# Editing a nanobody against ribosomal protein bS16

The starting design was a 117-residue nanobody modelled against small ribosomal subunit protein bS16 from Campylobacterales. It sat across strands and loops of the target, using all three of its complementarity-determining loops (CDRs) and part of its framework. The structures and the effect of every edit were computed, not measured.

Target sequence: MTVIRLTRMGRKKRPFYRLAVTDSRKRRDGGWIELIGHYNPMNEEKTLVVDNERLDYWLSTGAQMSDRVKKITGR

Starting design: QWQLVESGGGLVQAGGSLRLSCTASGFTSIIDYRGWYRQTAGNEREWVAFIFISGNTTYADSVKGRFTISRDNAKNTVYLQMNSLKPEDTAVYYCAALTEDGDELSWGQGTPVTVSS

Here is the predicted structure of the unmutated complex.
Amino acid sequence: MTVIRLTRMGRKKRPFYRLAVTDSRKRRDGGWIELIGHYNPMNEEKTLVVDNERLDYWLSTGAQMSDRVKKITGR
Amino acid sequence: QWQLVESGGGLVQAGGSLRLSCTASGFTSIIDYRGWYRQTAGNEREWVAFIFISGNTTYADSVKGRFTISRDNAKNTVYLQMNSLKPEDTAVYYCAALTEDGDELSWGQGTPVTVSS
């Protein structure tokens, strides 16, 4: 099952996330199928950069979004 | 070691155009995608445009329709064509890259752009 989720990166005090397409059977810190953006929750604008065409594609294939991805993308 | 080197900044009148360049060198891992942030005095860096490994592009609402990001993979270079420039586009523009194994965005030194009215 394909899941779209946030993979944490950056320093402990400055978290930064990749928006990643993954296989749900793998651990969260394992490999991913595709990186489709990044999210910074720490800055004022809460920067969200997304490849919307690839997001739409994966959703059309039946991929599920994690709860956090649903919230930040409004999908 | 690795470098992101910006060029093309300068002074331009409102309504004018500039093209920024960013060349990457010395990276040992795949750069998943590259783009641009900008920073005005007293504010945090804000994203401007990105080009993904897929070739798809994305733009901040404030620049959509005026700015175009493109790349030349043979030269390992990304370009930002800035048209219809406004005084509010005045900022230091930073090239940014995300590698497949990087813990954070990689940054260039910045290239200042001033748009006069």

Residues are numbered sequentially along each chain, not by an antibody scheme. Binder Y33, Y37 and F50 converged on target H38, while binder W47, F50 and F52 covered target V49. In CDR2, S54 and N56 hydrogen-bonded to target D51. CDR3 lay against target F16 and R18, and its backbone formed hydrogen bonds to target G10 and R18. Each step edited the current lead, meaning the best binder so far, which at first was the starting design.

Step 1. The predicted outcome of N56K was a large loss of binding. In CDR2, N56 had hydrogen-bonded to target D51 and rested against D51 and E53. Lysine might seem suited to these acidic residues, but the variant could not be placed reliably on the target. The short amide's fit may have mattered more than charge attraction.

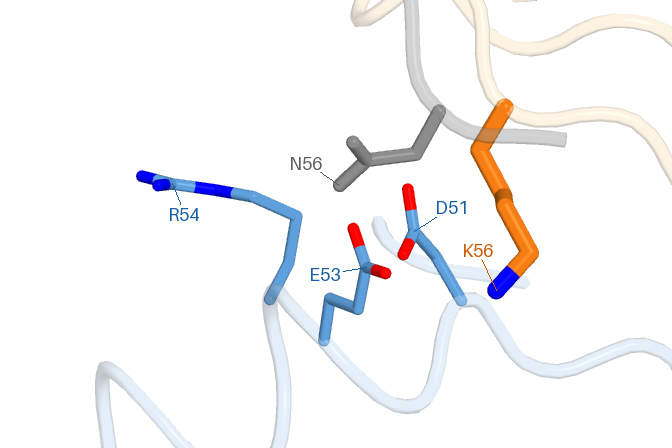
Close-up of N56K, with the old side chain in gray, the new one in orange and target D51, E53 and R54 in blue. Only one of the repeated predictions is pictured each time, with dashes for its possible hydrogen bonds; the discussion ignores those that don't recur across predictions.

Step 2. Predicted binding after N56E was sharply reduced, and no dependable pose emerged. Glutamate cannot donate a hydrogen bond to target D51 as asparagine can, and it would bring negative charge near target D51 and E53. Since lysine had also fared badly, repulsion was probably only part of the cause.

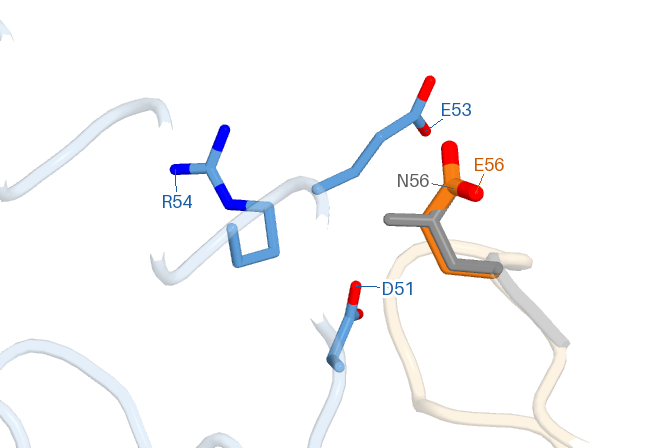
N56E, shown with target D51, E53 and R54.

Step 3. Applied to the current lead, T58Y was predicted to be highly detrimental to binding. T58, in CDR2, had only grazed target V49 and V50. With tyrosine, the binder's position became uncertain, perhaps because this edge of the interface had no room for a ring.

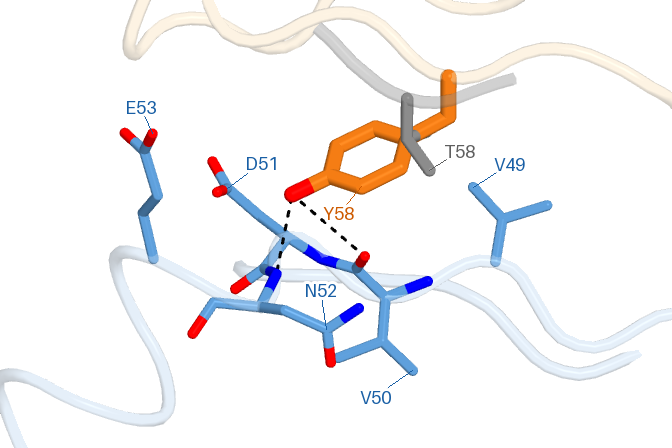
T58Y, shown with target V49, V50, D51, N52 and E53.

Step 4. T99S left the modelled interaction about as strong as before, and the edit was not kept. T99, in CDR3, had hydrogen-bonded to target R18 through its backbone, whereas serine made no consistent contact. Neither that bond nor the threonine methyl group appeared to contribute much.

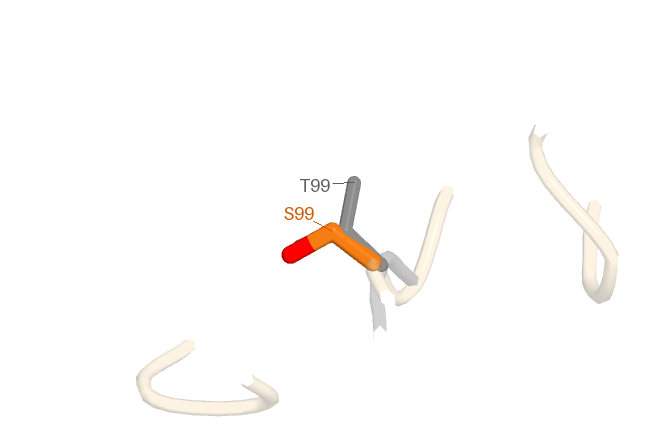
T99S, with no target residue near enough to be drawn.

Step 5. Y33R was estimated to diminish binding greatly. In CDR1, Y33 had lain against target G37 and H38, hydrogen-bonding to the backbone of both and to the H38 side chain. The arginine variant had no convincing pose, suggesting that a long, positively charged side chain could not reproduce those interactions.

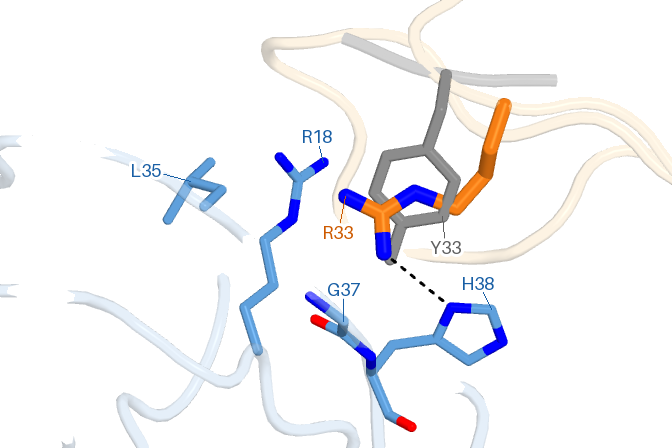
Y33R, shown with target R18, L35, G37 and H38.

Step 6. Carrying F50V, the binder was expected to bind worse than the current lead. The ring of F50, in CDR2, had packed against target H38 and V49, and the variant's placement was unresolved. Valine is also hydrophobic, but it was probably too short to span that surface.

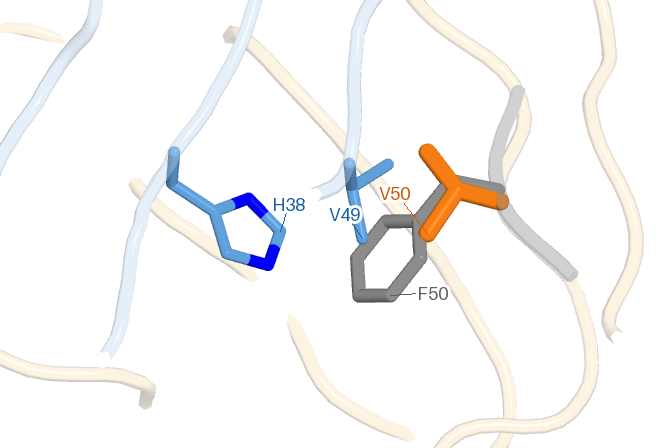
F50V, shown with target H38 and V49.

Step 7. The computed outcome of L98D was a loss of binding. L98, in CDR3, had rested against target R18. Aspartate could in principle pair with that arginine, but no reliable pose supported such a salt bridge. The position seemed to benefit more from nonpolar bulk.

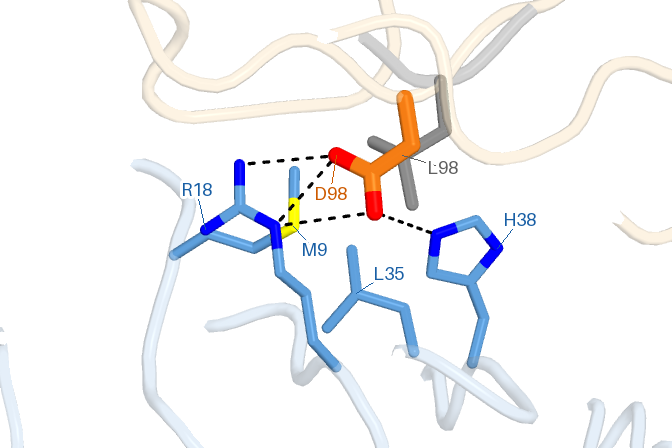
L98D, shown with target M9, R18, L35 and H38.

Step 8. Predicted binding after L98G was greatly reduced. Glycine removed the side chain that had met target R18, and the complex was no longer well defined. Together with the aspartate result, this pointed to a need for leucine's packing, with added backbone flexibility a possible further cost.

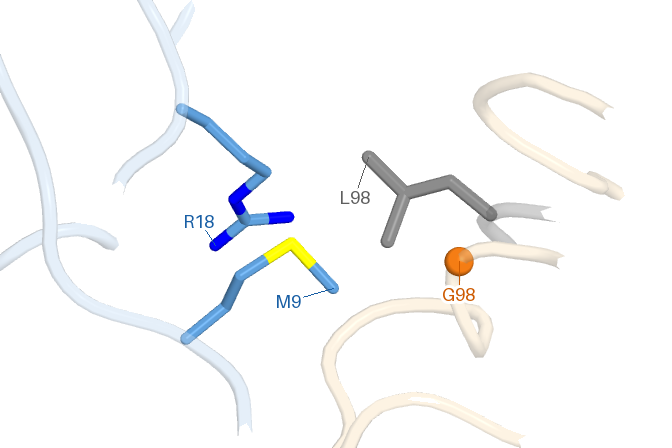
L98G, shown with target M9 and R18.

Step 9. Applied to the current lead, N56W was predicted to be very harmful to binding. A bulky indole replaced the amide that had bonded to target D51, and no trustworthy pose resulted. Like lysine and glutamate, tryptophan may have been too large for the space beside target D51 and E53.

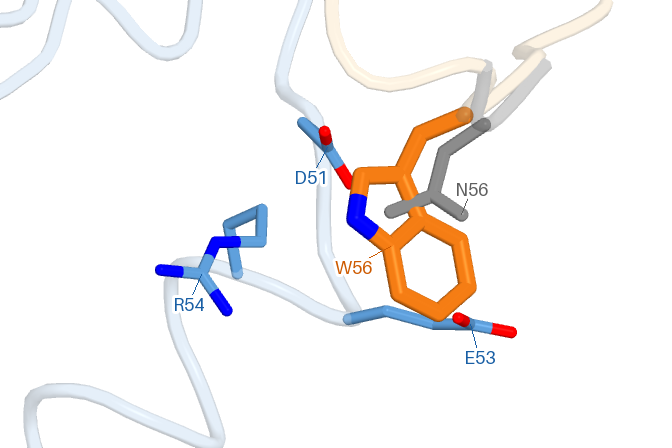
The N56W variant laid onto the earlier design's pose, with target D51, E53 and R54.

Step 10. F50Y severely weakened the modelled interaction. The edit added only a hydroxyl to the ring that had covered target H38 and V49, yet the binder's placement became doubtful. A snug site with no room or partner for that hydroxyl would explain this, and would also fit the loss with the smaller valine.

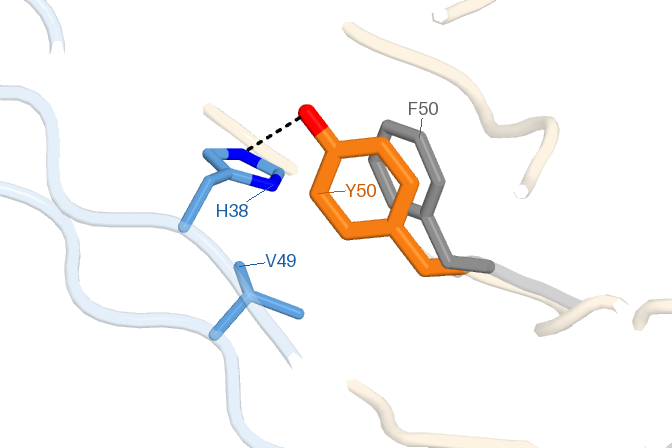
F50Y, shown with target H38 and V49.

Step 11. E104G was estimated to boost binding, and the variant became the current lead. In CDR3, E104 had only brushed target R11, and glycine made similarly faint contact with target M9 and F16. The neighbouring binder residue D103, however, gained packing against target G10. The benefit may have been indirect, with glycine letting the loop settle more closely.

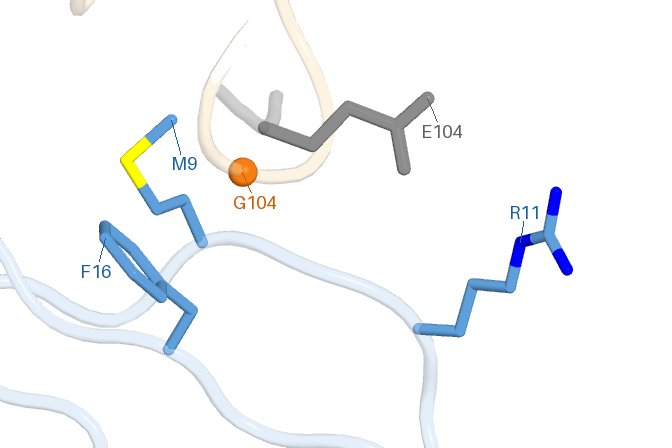
E104G, shown with target M9, R11 and F16.

Step 12. Carrying D32Y, the binder was predicted to bind better than the current lead, and the edit was kept alongside E104G. D32, in CDR1, had touched target L35 in the starting design but had no stable contact by this stage. Tyrosine packed against target W32 and L35, a nonpolar patch that probably suited an aromatic ring better than a small charged group.

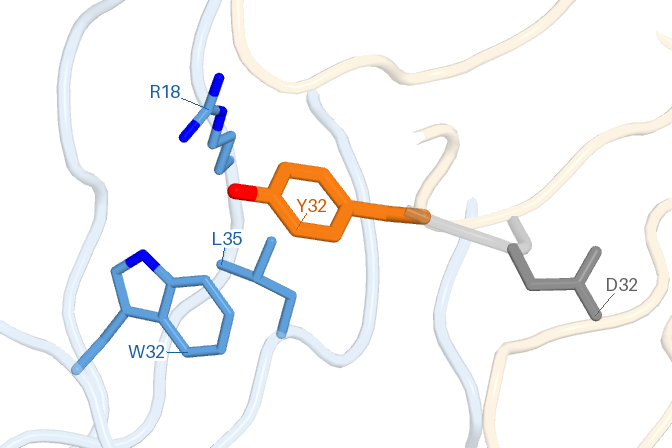
D32Y, shown with target R18, W32 and L35.

Step 13. The predicted outcome of T58H was a large loss of binding. Histidine retained threonine's marginal contact with target V49 and V50 and also grazed target N52. These contacts did not explain the loss, although tyrosine, another ring, had fared similarly here.

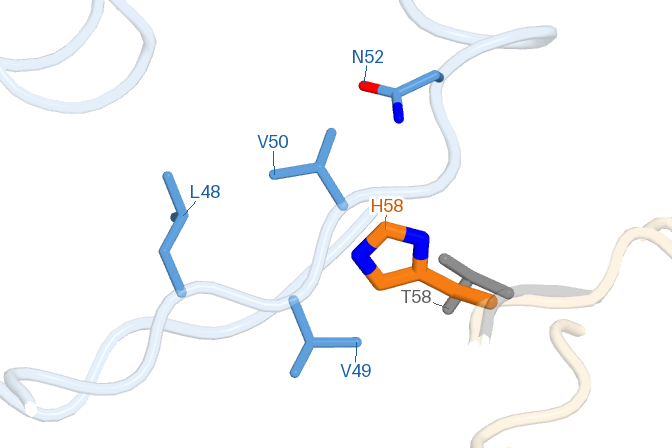
T58H, shown with target L48, V49, V50 and N52.

Step 14. Predicted binding after Y33E was improved, and the edit joined D32Y and E104G in the current lead. Glutamate gave up tyrosine's hydrogen bond to the target H38 backbone, but still bonded to the G37 backbone and H38 side chain and lay against G37. Elsewhere, the backbone of binder W47 gained a hydrogen bond to target E45, and binder E100 met target W32. Binder E44 no longer had a close like-charge approach to target E44, while binder D103 lost its packing against target R11. Unlike arginine, glutamate appeared to preserve the central bonds while allowing a favorable adjustment across the interface.

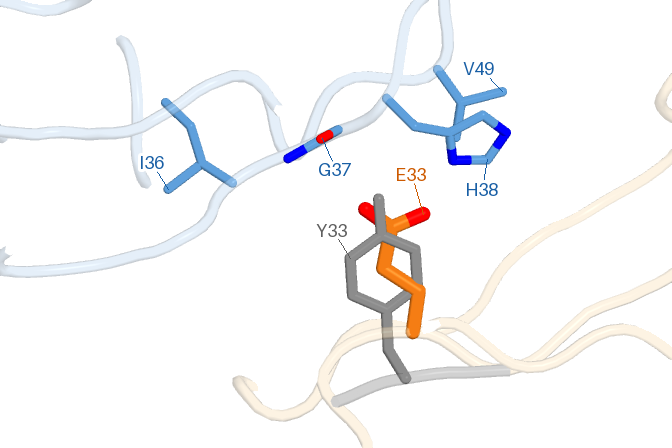
Y33E, shown with target I36, G37, H38 and V49.

Step 15. S54L was estimated to diminish binding sharply. In CDR2, S54 had hydrogen-bonded to target D51 and sat against target R54. The variant could not be positioned with any certainty, plausibly because leucine removed the hydroxyl and pushed nonpolar bulk among charged residues.

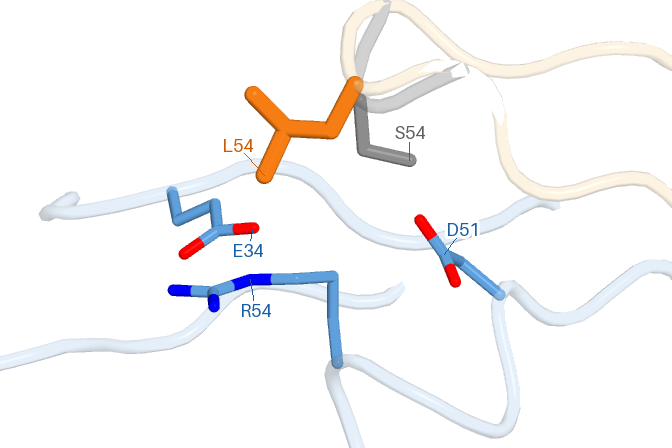
The S54L variant laid onto the earlier design's pose, with target E34, D51 and R54.

Step 16. Carrying Y32W, the binder was expected to bind worse than the current lead. Tyrosine had rested on target L35, whereas tryptophan found no lasting contact. Binder E33 gained a salt bridge with target R18 but lost its contacts with target G37 and H38, and binder E44 again approached target E44. The larger ring seemed to shift the interface in a way that the salt bridge did not offset.

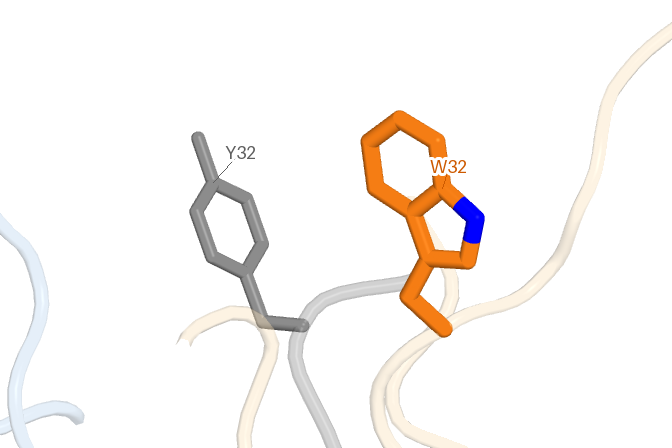
Y32W, with the old binder laid onto the new pose and no target residue near enough to be drawn.

Step 17. F50Y, now made in the updated lead, again produced a large predicted loss of binding. This time tyrosine lay against target H38 and V49 just as phenylalanine had, so the contacts alone did not account for the result. The cost of burying a hydroxyl remained a possible reason.

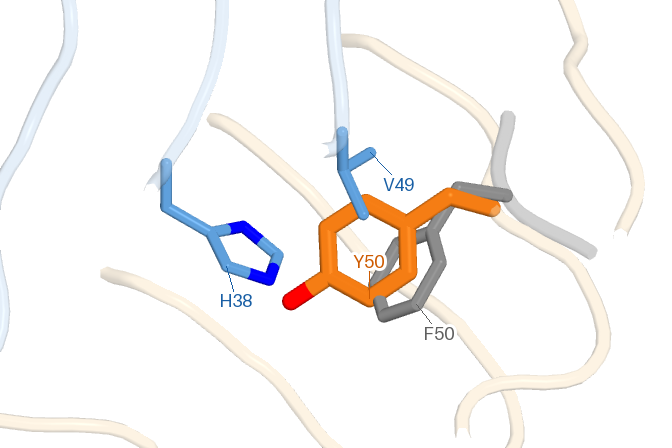
F50Y in the updated lead, shown with target H38 and V49.

Step 18. Predicted binding after N56L was greatly reduced, with no credible pose. Leucine is close to asparagine in size but cannot make its hydrogen bond to target D51. Bulk alone was therefore unlikely to explain the losses at this position, which seemed to require both compactness and a hydrogen-bonding group.

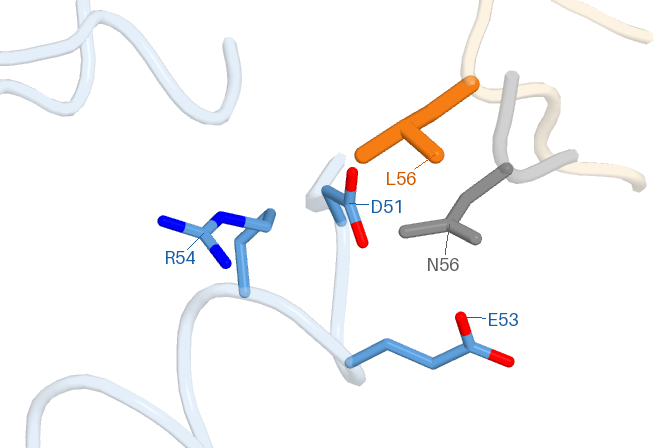
N56L, shown with target D51, E53 and R54.

The best design overall was the one from step 14, carrying D32Y, Y33E and E104G. Its predicted binding was far better than that of the starting design, and its interface was modelled with confidence.

Final design: QWQLVESGGGLVQAGGSLRLSCTASGFTSIIYERGWYRQTAGNEREWVAFIFISGNTTYADSVKGRFTISRDNAKNTVYLQMNSLKPEDTAVYYCAALTEDGDGLSWGQGTPVTVSS

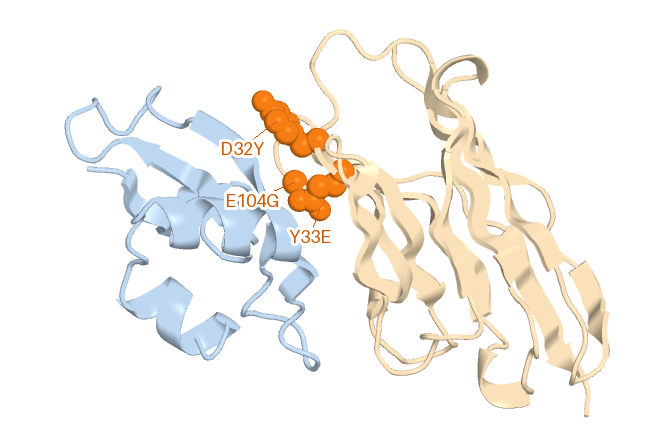
The whole final complex, with the target in pale blue, the binder in pale orange and the side chains that differ from the start as orange spheres.

The predictions favored a binder that packed closely around target H38 and V49 and kept short hydrogen-bonding side chains at target D51. That meant phenylalanine at binder position 50, serine at 54 and asparagine at 56. Leucine was preferred at 98, where it finally lay against target M9 and H38. Binder Y37, W47, F52 and L105 also lined the interface, but alternatives were not tested. The gains came from CDR1 and CDR3: tyrosine at 32 for the nonpolar surface at target L35, glutamate at 33 for hydrogen bonds to target G37 and H38, and glycine at 104, probably for loop freedom.

In the binder, the predictions argued against rings at 58, valine or tyrosine at 50, leucine at 54, aspartate or glycine at 98, arginine at 33 and tryptophan at 32. Charged, bulky and nonpolar replacements were all disfavored at 56. An opposite charge nearby on the target was not enough to justify replacing a side chain that already fitted.